The target is a flavodoxin-like domain-containing protein from a Gammaproteobacteria bacterium.

Target sequence: MANILIISGSVYGTATVVAEDLKIALEKGGHRVTHQEGGDSSILADEQFDAALICTSTTGAGDIPANLATFHEELVSAPPRVTDLRYAVIALGDSSYVDSFCGAGLTLDQAMAEIGAARICPPLQIDAMEDFTPEDTAIAWVDDLLSQHLS

Starting minibinder sequence: SLREELKELVDVIGKEFGIDPDLVERFKAAASGDSAEDLAKAQEYGIKIHRIVEAAVREDAKTKKAPKAKRELRQELFRRLHHLNHDVLGL

Co-folded model of the target and the binder:
Amino acid sequence: MANILIISGSVYGTATVVAEDLKIALEKGGHRVTHQEGGDSSILADEQFDAALICTSTTGAGDIPANLATFHEELVSAPPRVTDLRYAVIALGDSSYVDSFCGAGLTLDQAMAEIGAARICPPLQIDAMEDFTPEDTAIAWVDDLLSQHLS
Amino acid sequence: SLREELKELVDVIGKEFGIDPDLVERFKAAASGDSAEDLAKAQEYGIKIHRIVEAAVREDAKTKKAPKAKRELRQELFRRLHHLNHDVLGL
Repeated sequence: MANILIISGSVYGTATVVAEDLKIALEKGGHRVTHQEGGDSSILADEQFDAALICTSTTGAGDIPANLATFHEELVSAPPRVTDLRYAVIALGDSSYVDSFCGAGLTLDQAMAEIGAARICPPLQIDAMEDFTPEDTAIAWVDDLLSQHLS
Repeated sequence: SLREELKELVDVIGKEFGIDPDLVERFKAAASGDSAEDLAKAQEYGIKIHRIVEAAVREDAKTKKAPKAKRELRQELFRRLHHLNHDVLGL
């Protein structure tokens, strides 16, 4: 049983759908889950979460989606105080754009580490143009992650 | 041109996925314009079309009720739409 925060960002809503399916699956597994679509970073400190999962797509030249821009800007310039917070990133991308593949997720991975959150493992990188059930991939990955690191 | 390719693709997508012809025509009109307002509208409509296509492609992958050839065609149309929205509209 863990208290889990999911933060999602996407242009097309893809990461939001993945995050909602992930929330449902984790709640069925007995976890408490809070999902914030976009928004600001203050939620990281609103209560003590065991883990934050960042689920984000990539836009443009490796850019963070607009609905998660405030979240990222605050991590860089005015971060919340976090203690004992662990995190992992689920990055969606398109491997046709090799130089920027999953760039938003990789940027957020670094920003979370810079504010003092503890990286659980390297980001999961999903090619959303080849994996058409990305929620299944994410659920399996997080189940393994939680069983090894938070229980 | 890539712009003309995107407009032609959206006509094909509209028929394949049963998208509201009014949405298709609004997208094509906005995508033909050169103003910042036209671009913003094209992005808005392009996002709506992408969501419809993605939902159908993901449902096909989950249920596998449609024939394999049709599912593969739809997946290719989806990839093409994503790439042209990116390259033409900056999405």

All structures and binding effects described here are computed predictions, and none has been measured.

The first step changes the binder's lysine 62 to aspartate and leucine 91 to lysine. Predicted binding falls far below that of the parent, the best design so far and here the starting one. In helix 3, Lys62 forms a salt bridge with target Glu135, whereas Asp62 sets a negative charge beside Glu135 and Asp136, which probably repel it. At the binder's C terminus, Lys91 largely gives up leucine's packing against target Tyr12. Either swap could contribute, and neither is kept.

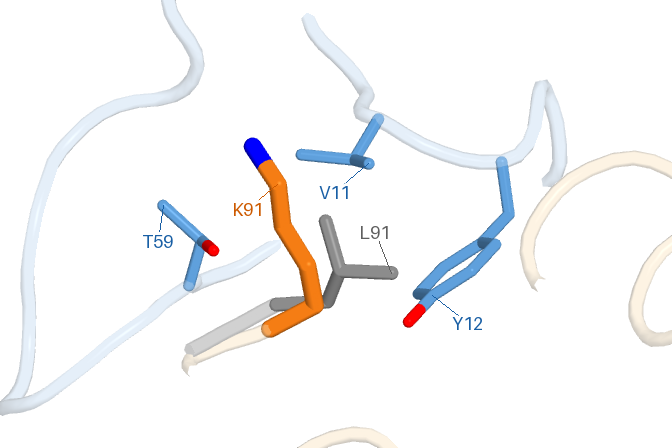
Leucine 91 to lysine, with the old side chain in gray, the new one in orange, and target Val11, Tyr12 and Thr59 in blue. Only one of the repeated predictions is pictured each time, with dashes for its possible hydrogen bonds; the description keeps to bonds found in a majority of the models.

The second step swaps glutamate 54 to tryptophan and histidine 83 to arginine, and is predicted to improve binding. In helix 3, Trp54 trades a hydrogen bond to target Thr14 for broader packing across Thr14, Val17 and Pro134, a surface suited to a large ring. In helix 4, Arg83 turns a hydrogen bond with target Asp94 into a salt bridge and also bonds to Ser96. Binder Arg58 leaves target Pro134 and gains a salt bridge to Asp21. The contributions cannot be separated, and both swaps enter the new parent.

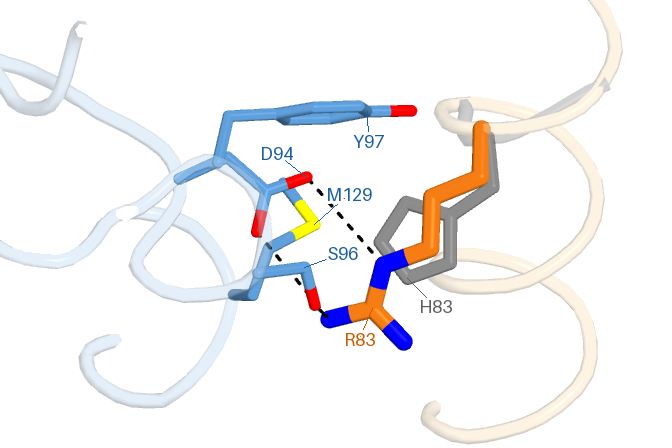
Histidine 83 to arginine, beside target Asp94, Ser96, Tyr97 and Met129.

Next come arginine 58 to glutamine and alanine 61 to glycine, both in helix 3. The predicted effect is strongly negative. In the parent, Arg58 bridges target Asp21 and Glu135, and Ala61 rests against target Phe132. The variant cannot be placed reliably on the target, so its contacts are unknown. Losing a complementary charge is a plausible cause, as is introducing glycine, which removes a methyl group and tends to loosen helices. The parent stays.

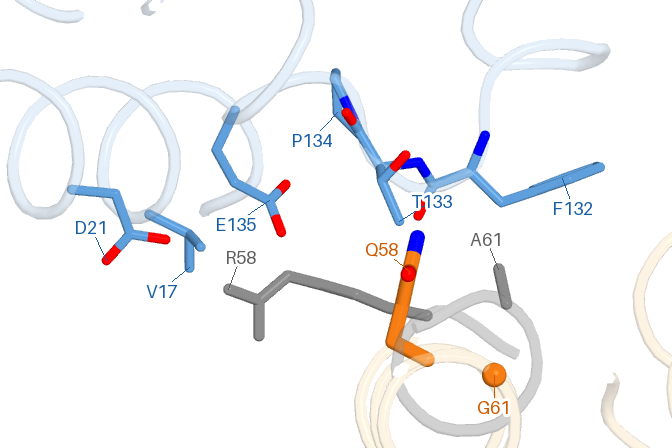
Arginine 58 to glutamine and alanine 61 to glycine, overlaid on the parent's pose near target Asp21, Phe132 and Glu135.

Swapping arginine 79 to tryptophan and leucine 91 to aspartate is predicted to impair binding severely. In helix 4, Trp79 still lies against target Met129 but lacks arginine's hydrogen bond to its backbone. Asp91 hydrogen-bonds to target Tyr12 where leucine offers nonpolar packing, and binder Arg83 loses its salt bridge to target Asp94. The new polar contacts apparently cannot offset these losses, and both swaps are dropped.

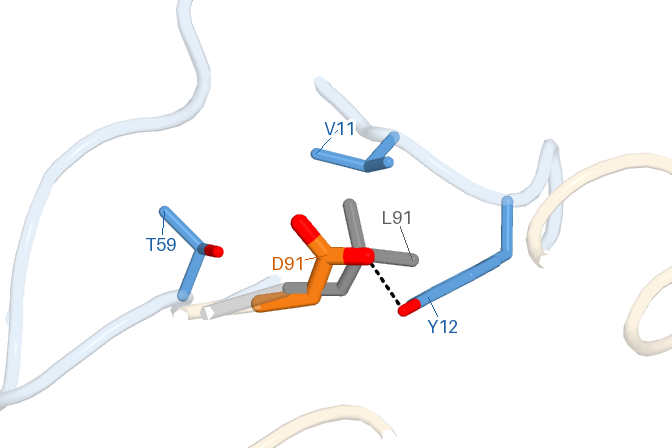
Leucine 91 to aspartate, with target Val11, Tyr12 and Thr59.

The fifth step takes arginine 58 to tyrosine and arginine 83 to lysine. Predicted binding is greatly reduced. Tyr58 reaches target Asp21 and Glu135, but through hydrogen bonds instead of salt bridges. Lys83 keeps a positive charge, yet loses target Asp94 and Ser96 and only grazes Tyr97. Charge alone therefore seems insufficient at position 83, where arginine's flat, branched end can both pack and donate hydrogen bonds. The parent is retained.

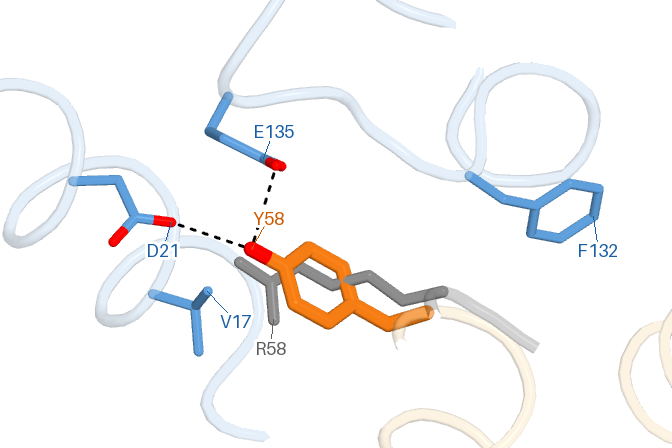
Arginine 58 to tyrosine, among target Val17, Asp21, Phe132 and Glu135.

With alanine 29 to lysine and valine 88 to isoleucine, predicted binding is essentially unchanged. These positions, in helices 2 and 4, make no lasting contact with the target before or after, which probably explains their tolerance. A hydrogen bond from binder His86 to target Tyr97 disappears without evident cost. Neither swap is carried forward.

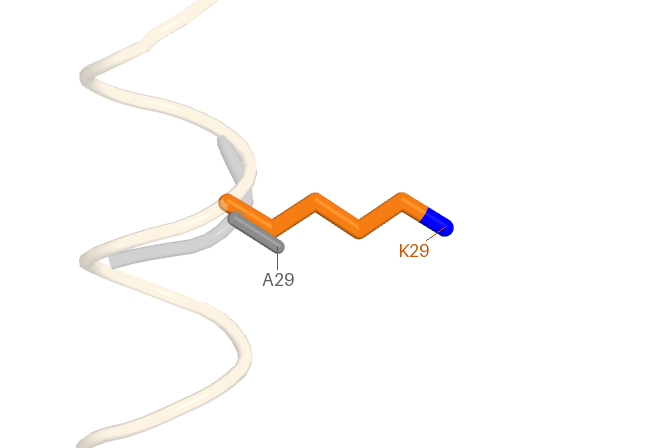
Alanine 29 to lysine, with no target residue near enough to be drawn.

The seventh step combines valine 57 to serine with phenylalanine 78 to leucine, and its predicted effect is about neutral. In helix 3, Ser57 loses most of valine's contact with target Phe132. In helix 4, Leu78 sits against target Met129 and Phe132, as phenylalanine does, suggesting that this nonpolar patch does not require an aromatic partner. Opposing effects could be cancelling, however. The parent remains as it is.

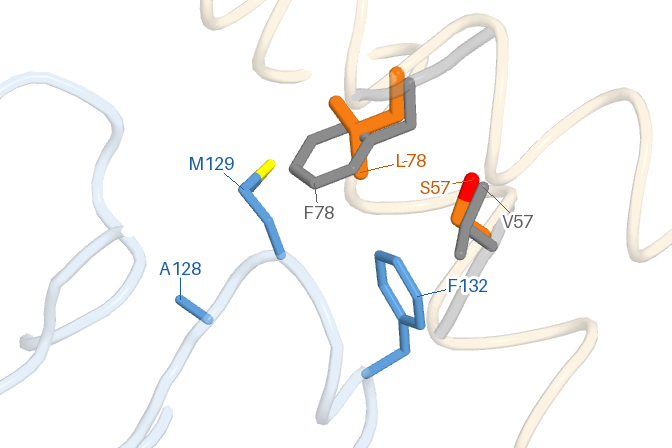
Phenylalanine 78 to leucine and valine 57 to serine, near target Ala128, Met129 and Phe132.

Changing phenylalanine 78 to alanine and histidine 86 to asparagine sharply reduces predicted binding. Ala78 appears too short to reach target Met129 and Phe132. Farther along helix 4, Asn86 preserves the hydrogen bond to the backbone of target Gly60 but loses histidine's contacts with Tyr97. Binder Trp54 also leaves its own patch for target Met129 and Phe132, perhaps drawn toward the vacated space. Both swaps are discarded.

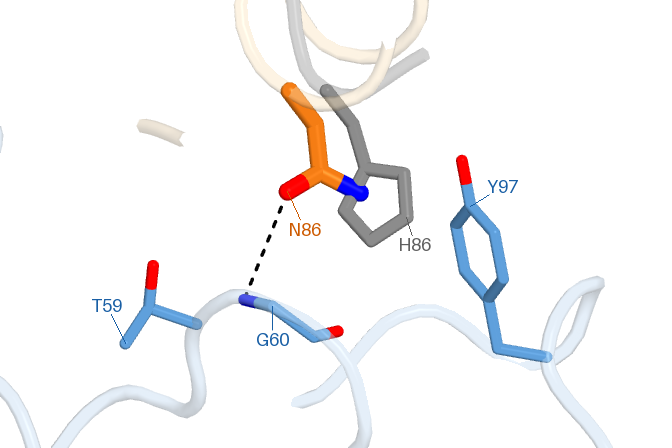
Histidine 86 to asparagine, beside target Thr59, Gly60 and Tyr97.

In the ninth step, the swaps are arginine 79 to alanine and aspartate 87 to glutamate. The predicted effect is negative. Ala79 cannot supply arginine's hydrogen bond to the backbone of target Met129 and scarcely meets that residue. Glu87, in helix 4, keeps aspartate's charge but loses its hydrogen bond to target Tyr97, possibly because it is longer. Binder His86 also loses its hydrogen bonds to target Gly60 and Tyr97. The parent stands.

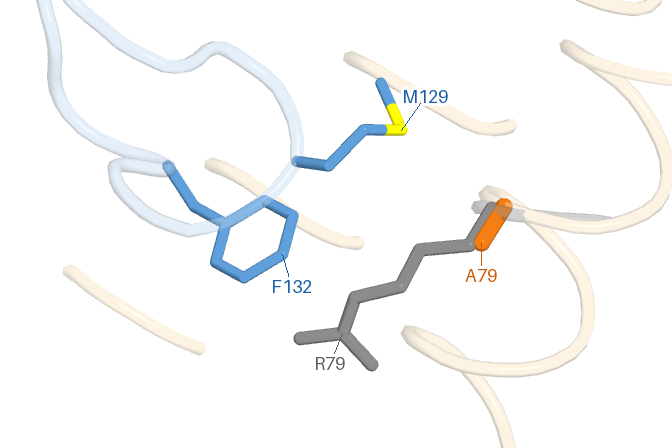
Arginine 79 to alanine, with target Met129 and Phe132.

Phenylalanine 78 to arginine, paired with arginine 83 to glutamine, is predicted to impair binding greatly. No dependable bound arrangement emerges, so any explanation rests on the parent's contacts. Arg78 would bring a charge against the nonpolar target residues Met129 and Phe132, while neutral Gln83 could not form the salt bridge to target Asp94. Neither swap is adopted.

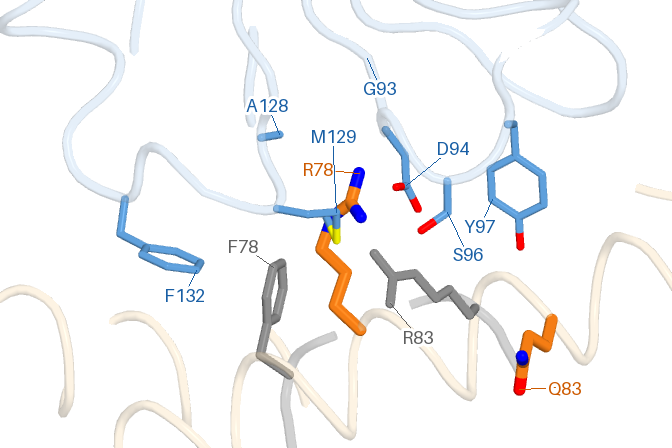
Phenylalanine 78 to arginine and arginine 83 to glutamine, overlaid on the parent's pose near target Asp94, Tyr97, Met129 and Phe132.

The eleventh step alters helix 3, swapping isoleucine 47 to phenylalanine and arginine 51 to tryptophan. Predicted binding is much reduced. Phe47 keeps contact with target Tyr12 but loses Val11, while Trp51 retains the hydrogen bond to the Tyr12 backbone and spreads onto target Gly13 and Val17. Nearby, binder Trp54 loses target Pro134, and binder Arg58 shifts from target Asp21 toward Phe132. The added bulk may displace useful neighbors, and the pair is set aside.

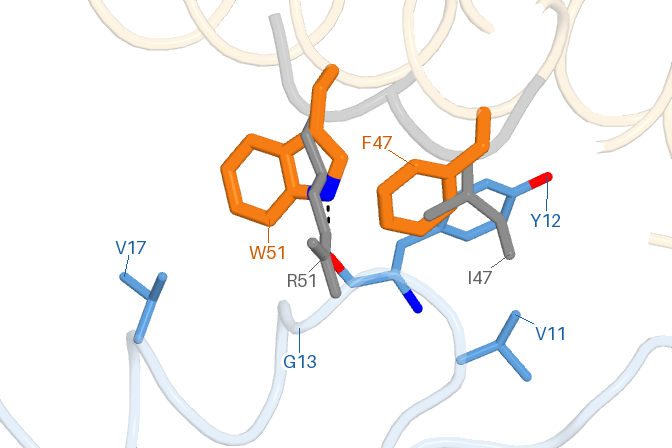
Arginine 51 to tryptophan and isoleucine 47 to phenylalanine, with target Val11, Tyr12, Gly13 and Val17.

The twelfth step alters helix 4, swapping phenylalanine 78 to leucine and asparagine 85 to leucine. Predicted binding is improved. Leu78 maintains the packing against target Met129 and Phe132, and Leu85 settles against target Tyr12, which asparagine only brushes. Binder Arg58 also gains contact with target Val17. A nonpolar partner for the tyrosine ring is a plausible source of the gain, although neither leucine is tested alone. Both pass into the new parent.

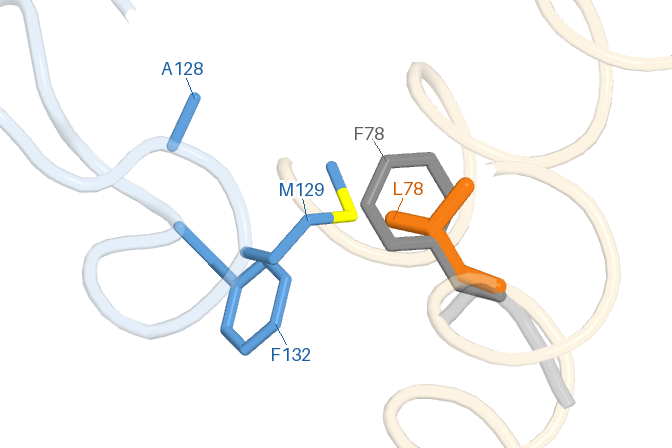
Phenylalanine 78 to leucine, facing target Ala128, Met129 and Phe132.

For alanine 61 to isoleucine together with arginine 83 to lysine, the predicted effect is negative. The larger Ile61 adds target Thr133 to its contact with Phe132. Lys83, as in the fifth step, loses target Asp94 and Ser96 and hardly reaches Tyr97. This repetition casts suspicion on lysine, though it has a companion swap both times. The parent is kept.

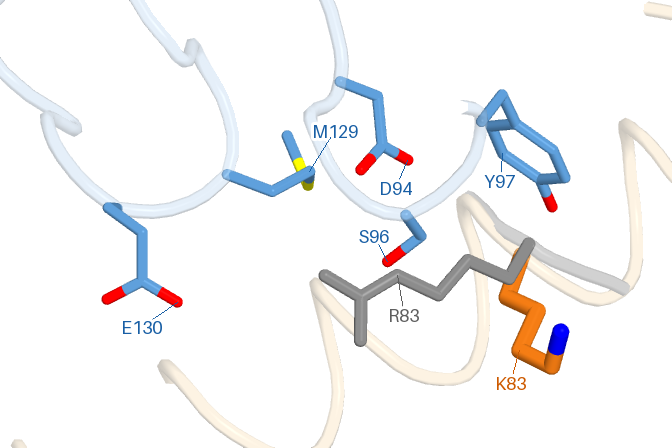
Arginine 83 to lysine, near target Asp94, Ser96 and Tyr97.

Swapping leucine 78 to phenylalanine and arginine 79 to alanine is predicted to impair binding. Phe78 meets the same target residues as leucine, Met129 and Phe132. Ala79 gives up the hydrogen bond to the Met129 backbone, the salt bridge to target Glu130 and nearly all of arginine's packing. The contacts point toward position 79, in line with the ninth step, but phenylalanine may share the cost. Neither swap is retained.

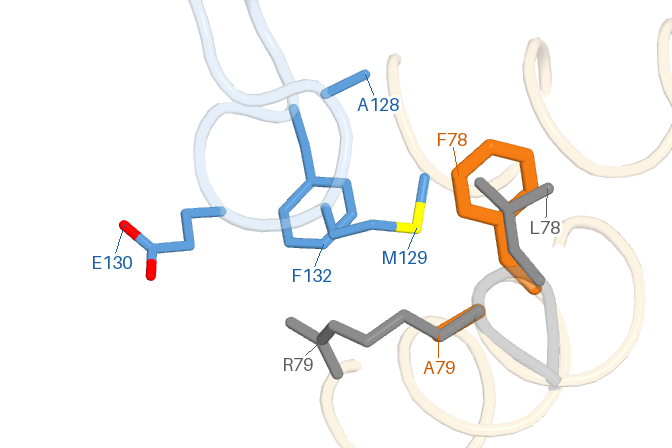
Leucine 78 to phenylalanine and arginine 79 to alanine, beside target Met129, Glu130 and Phe132.

The fifteenth step introduces isoleucine 52 to arginine and arginine 83 to histidine, leaving predicted binding about the same. Position 52, in helix 3, has no persistent target contact with either side chain. His83 replaces the salt bridge to target Asp94 with a hydrogen bond and still engages Ser96 and Tyr97. Reaching these residues may thus matter more than carrying a full charge, which also hints that Trp54 contributes to the gain in the second step. The parent keeps Ile52 and Arg83.

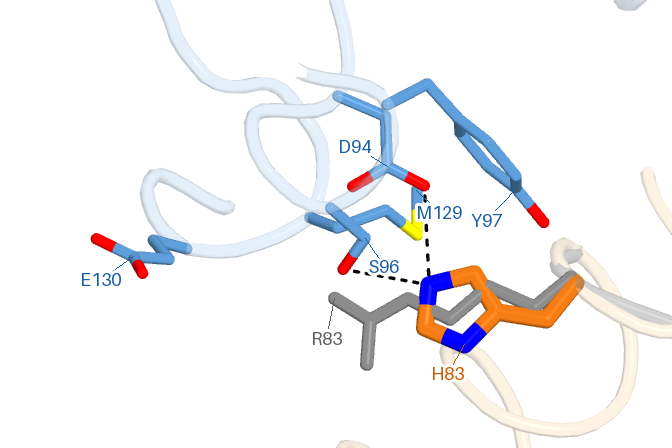
Arginine 83 to histidine, with target Asp94, Ser96 and Tyr97.

When valine 57 to proline accompanies leucine 78 to phenylalanine, predicted binding is reduced. Both positions still touch target Phe132, and Phe78 keeps Met129. Binder Arg58 loses target Val17 while binder Lys62 gains packing with target Glu135, so the contacts offer no clear explanation. Proline may strain helix 3, since it lacks the backbone hydrogen that helices rely on, or leucine may fit position 78 better. The swaps are not kept.

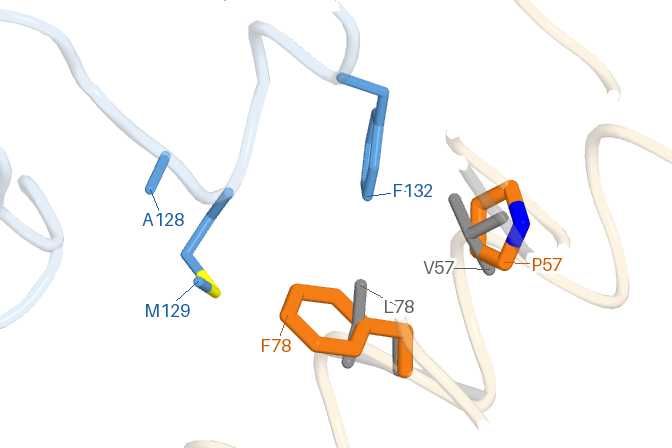
Leucine 78 to phenylalanine and valine 57 to proline, near target Ala128, Met129 and Phe132.

Alanine 42 to methionine and leucine 91 to isoleucine together have no appreciable predicted effect. Position 42, in helix 3, stays out of steady contact with the target. Ile91 keeps the backbone hydrogen bond to target Thr59 and exchanges the one to Gly60 for packing against Val11 and Tyr12. A similar nonpolar side chain seems acceptable at the terminus, but the parent is not replaced.

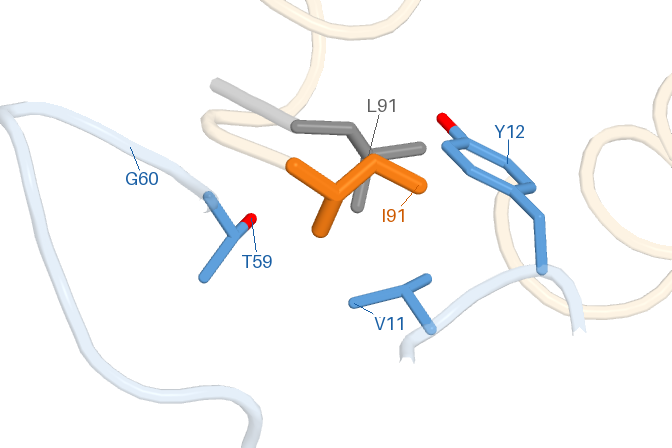
Leucine 91 to isoleucine, among target Val11, Tyr12, Thr59 and Gly60.

The eighteenth step pairs glutamine 75 to phenylalanine with leucine 91 to aspartate. Its predicted effect is strongly negative. In the parent, Gln75 of helix 4 lies against target Phe132, and the Leu91 backbone bonds to target Thr59 and Gly60. The variant's placement is too uncertain to reveal new contacts. Phe75 might crowd its neighbors, and a charge at position 91 again accompanies a large predicted loss, though never in isolation. Both swaps are rejected.

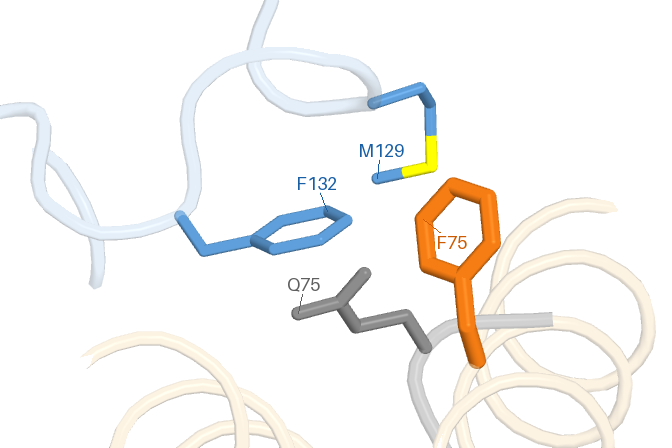
Glutamine 75 to phenylalanine, beside target Met129 and Phe132.

The best design overall is the parent formed in the twelfth step. It carries glutamate 54 to tryptophan, phenylalanine 78 to leucine, histidine 83 to arginine and asparagine 85 to leucine. Its predicted binding is greatly improved over the start, and its interface is modelled with confidence.

Final minibinder sequence: SLREELKELVDVIGKEFGIDPDLVERFKAAASGDSAEDLAKAQEYGIKIHRIVWAAVREDAKTKKAPKAKRELRQELLRRLHRLLHDVLGL

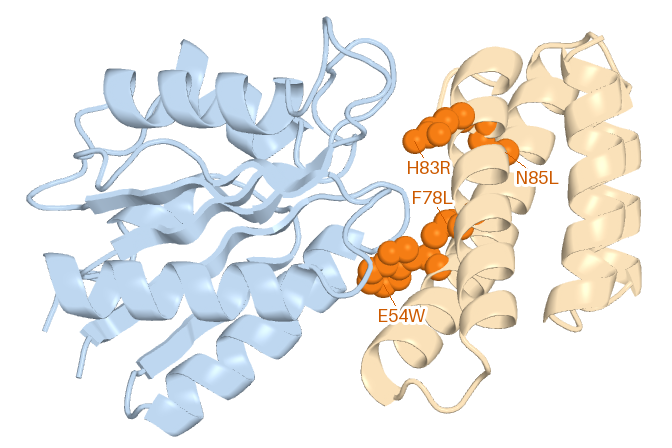
The whole final complex, with the target in pale blue, the binder in pale orange and side chains that differ from the start as orange spheres.

Against this target, the predictions favor a binder whose helices 3 and 4 cover the nonpolar patches. That means a large ring at position 54 for target Thr14, Val17 and Pro134, a leucine-sized or larger hydrophobic side chain at 78 for target Met129 and Phe132, and aliphatic residues at 47 and 85 around target Tyr12. They also favor basic partners for the target's acids: binder Arg58 for Asp21 and Glu135, Lys62 for Glu135 and Asp136, and Arg79 for Glu130. Arginine or histidine suits position 83 opposite target Asp94, while binder His86 and Asp87 engage target Tyr97, and position 91 accepts leucine or isoleucine.

Because the swaps come in pairs, individual warnings remain inferences. The predictions disfavor designs with an acid at binder position 62, a charged side chain at 78 or 91, alanine at 78, lysine or glutamine at 83, or no arginine at 58 or 79. They also argue against bulky rings at both 47 and 51, and against glycine or proline on the binding face of helix 3.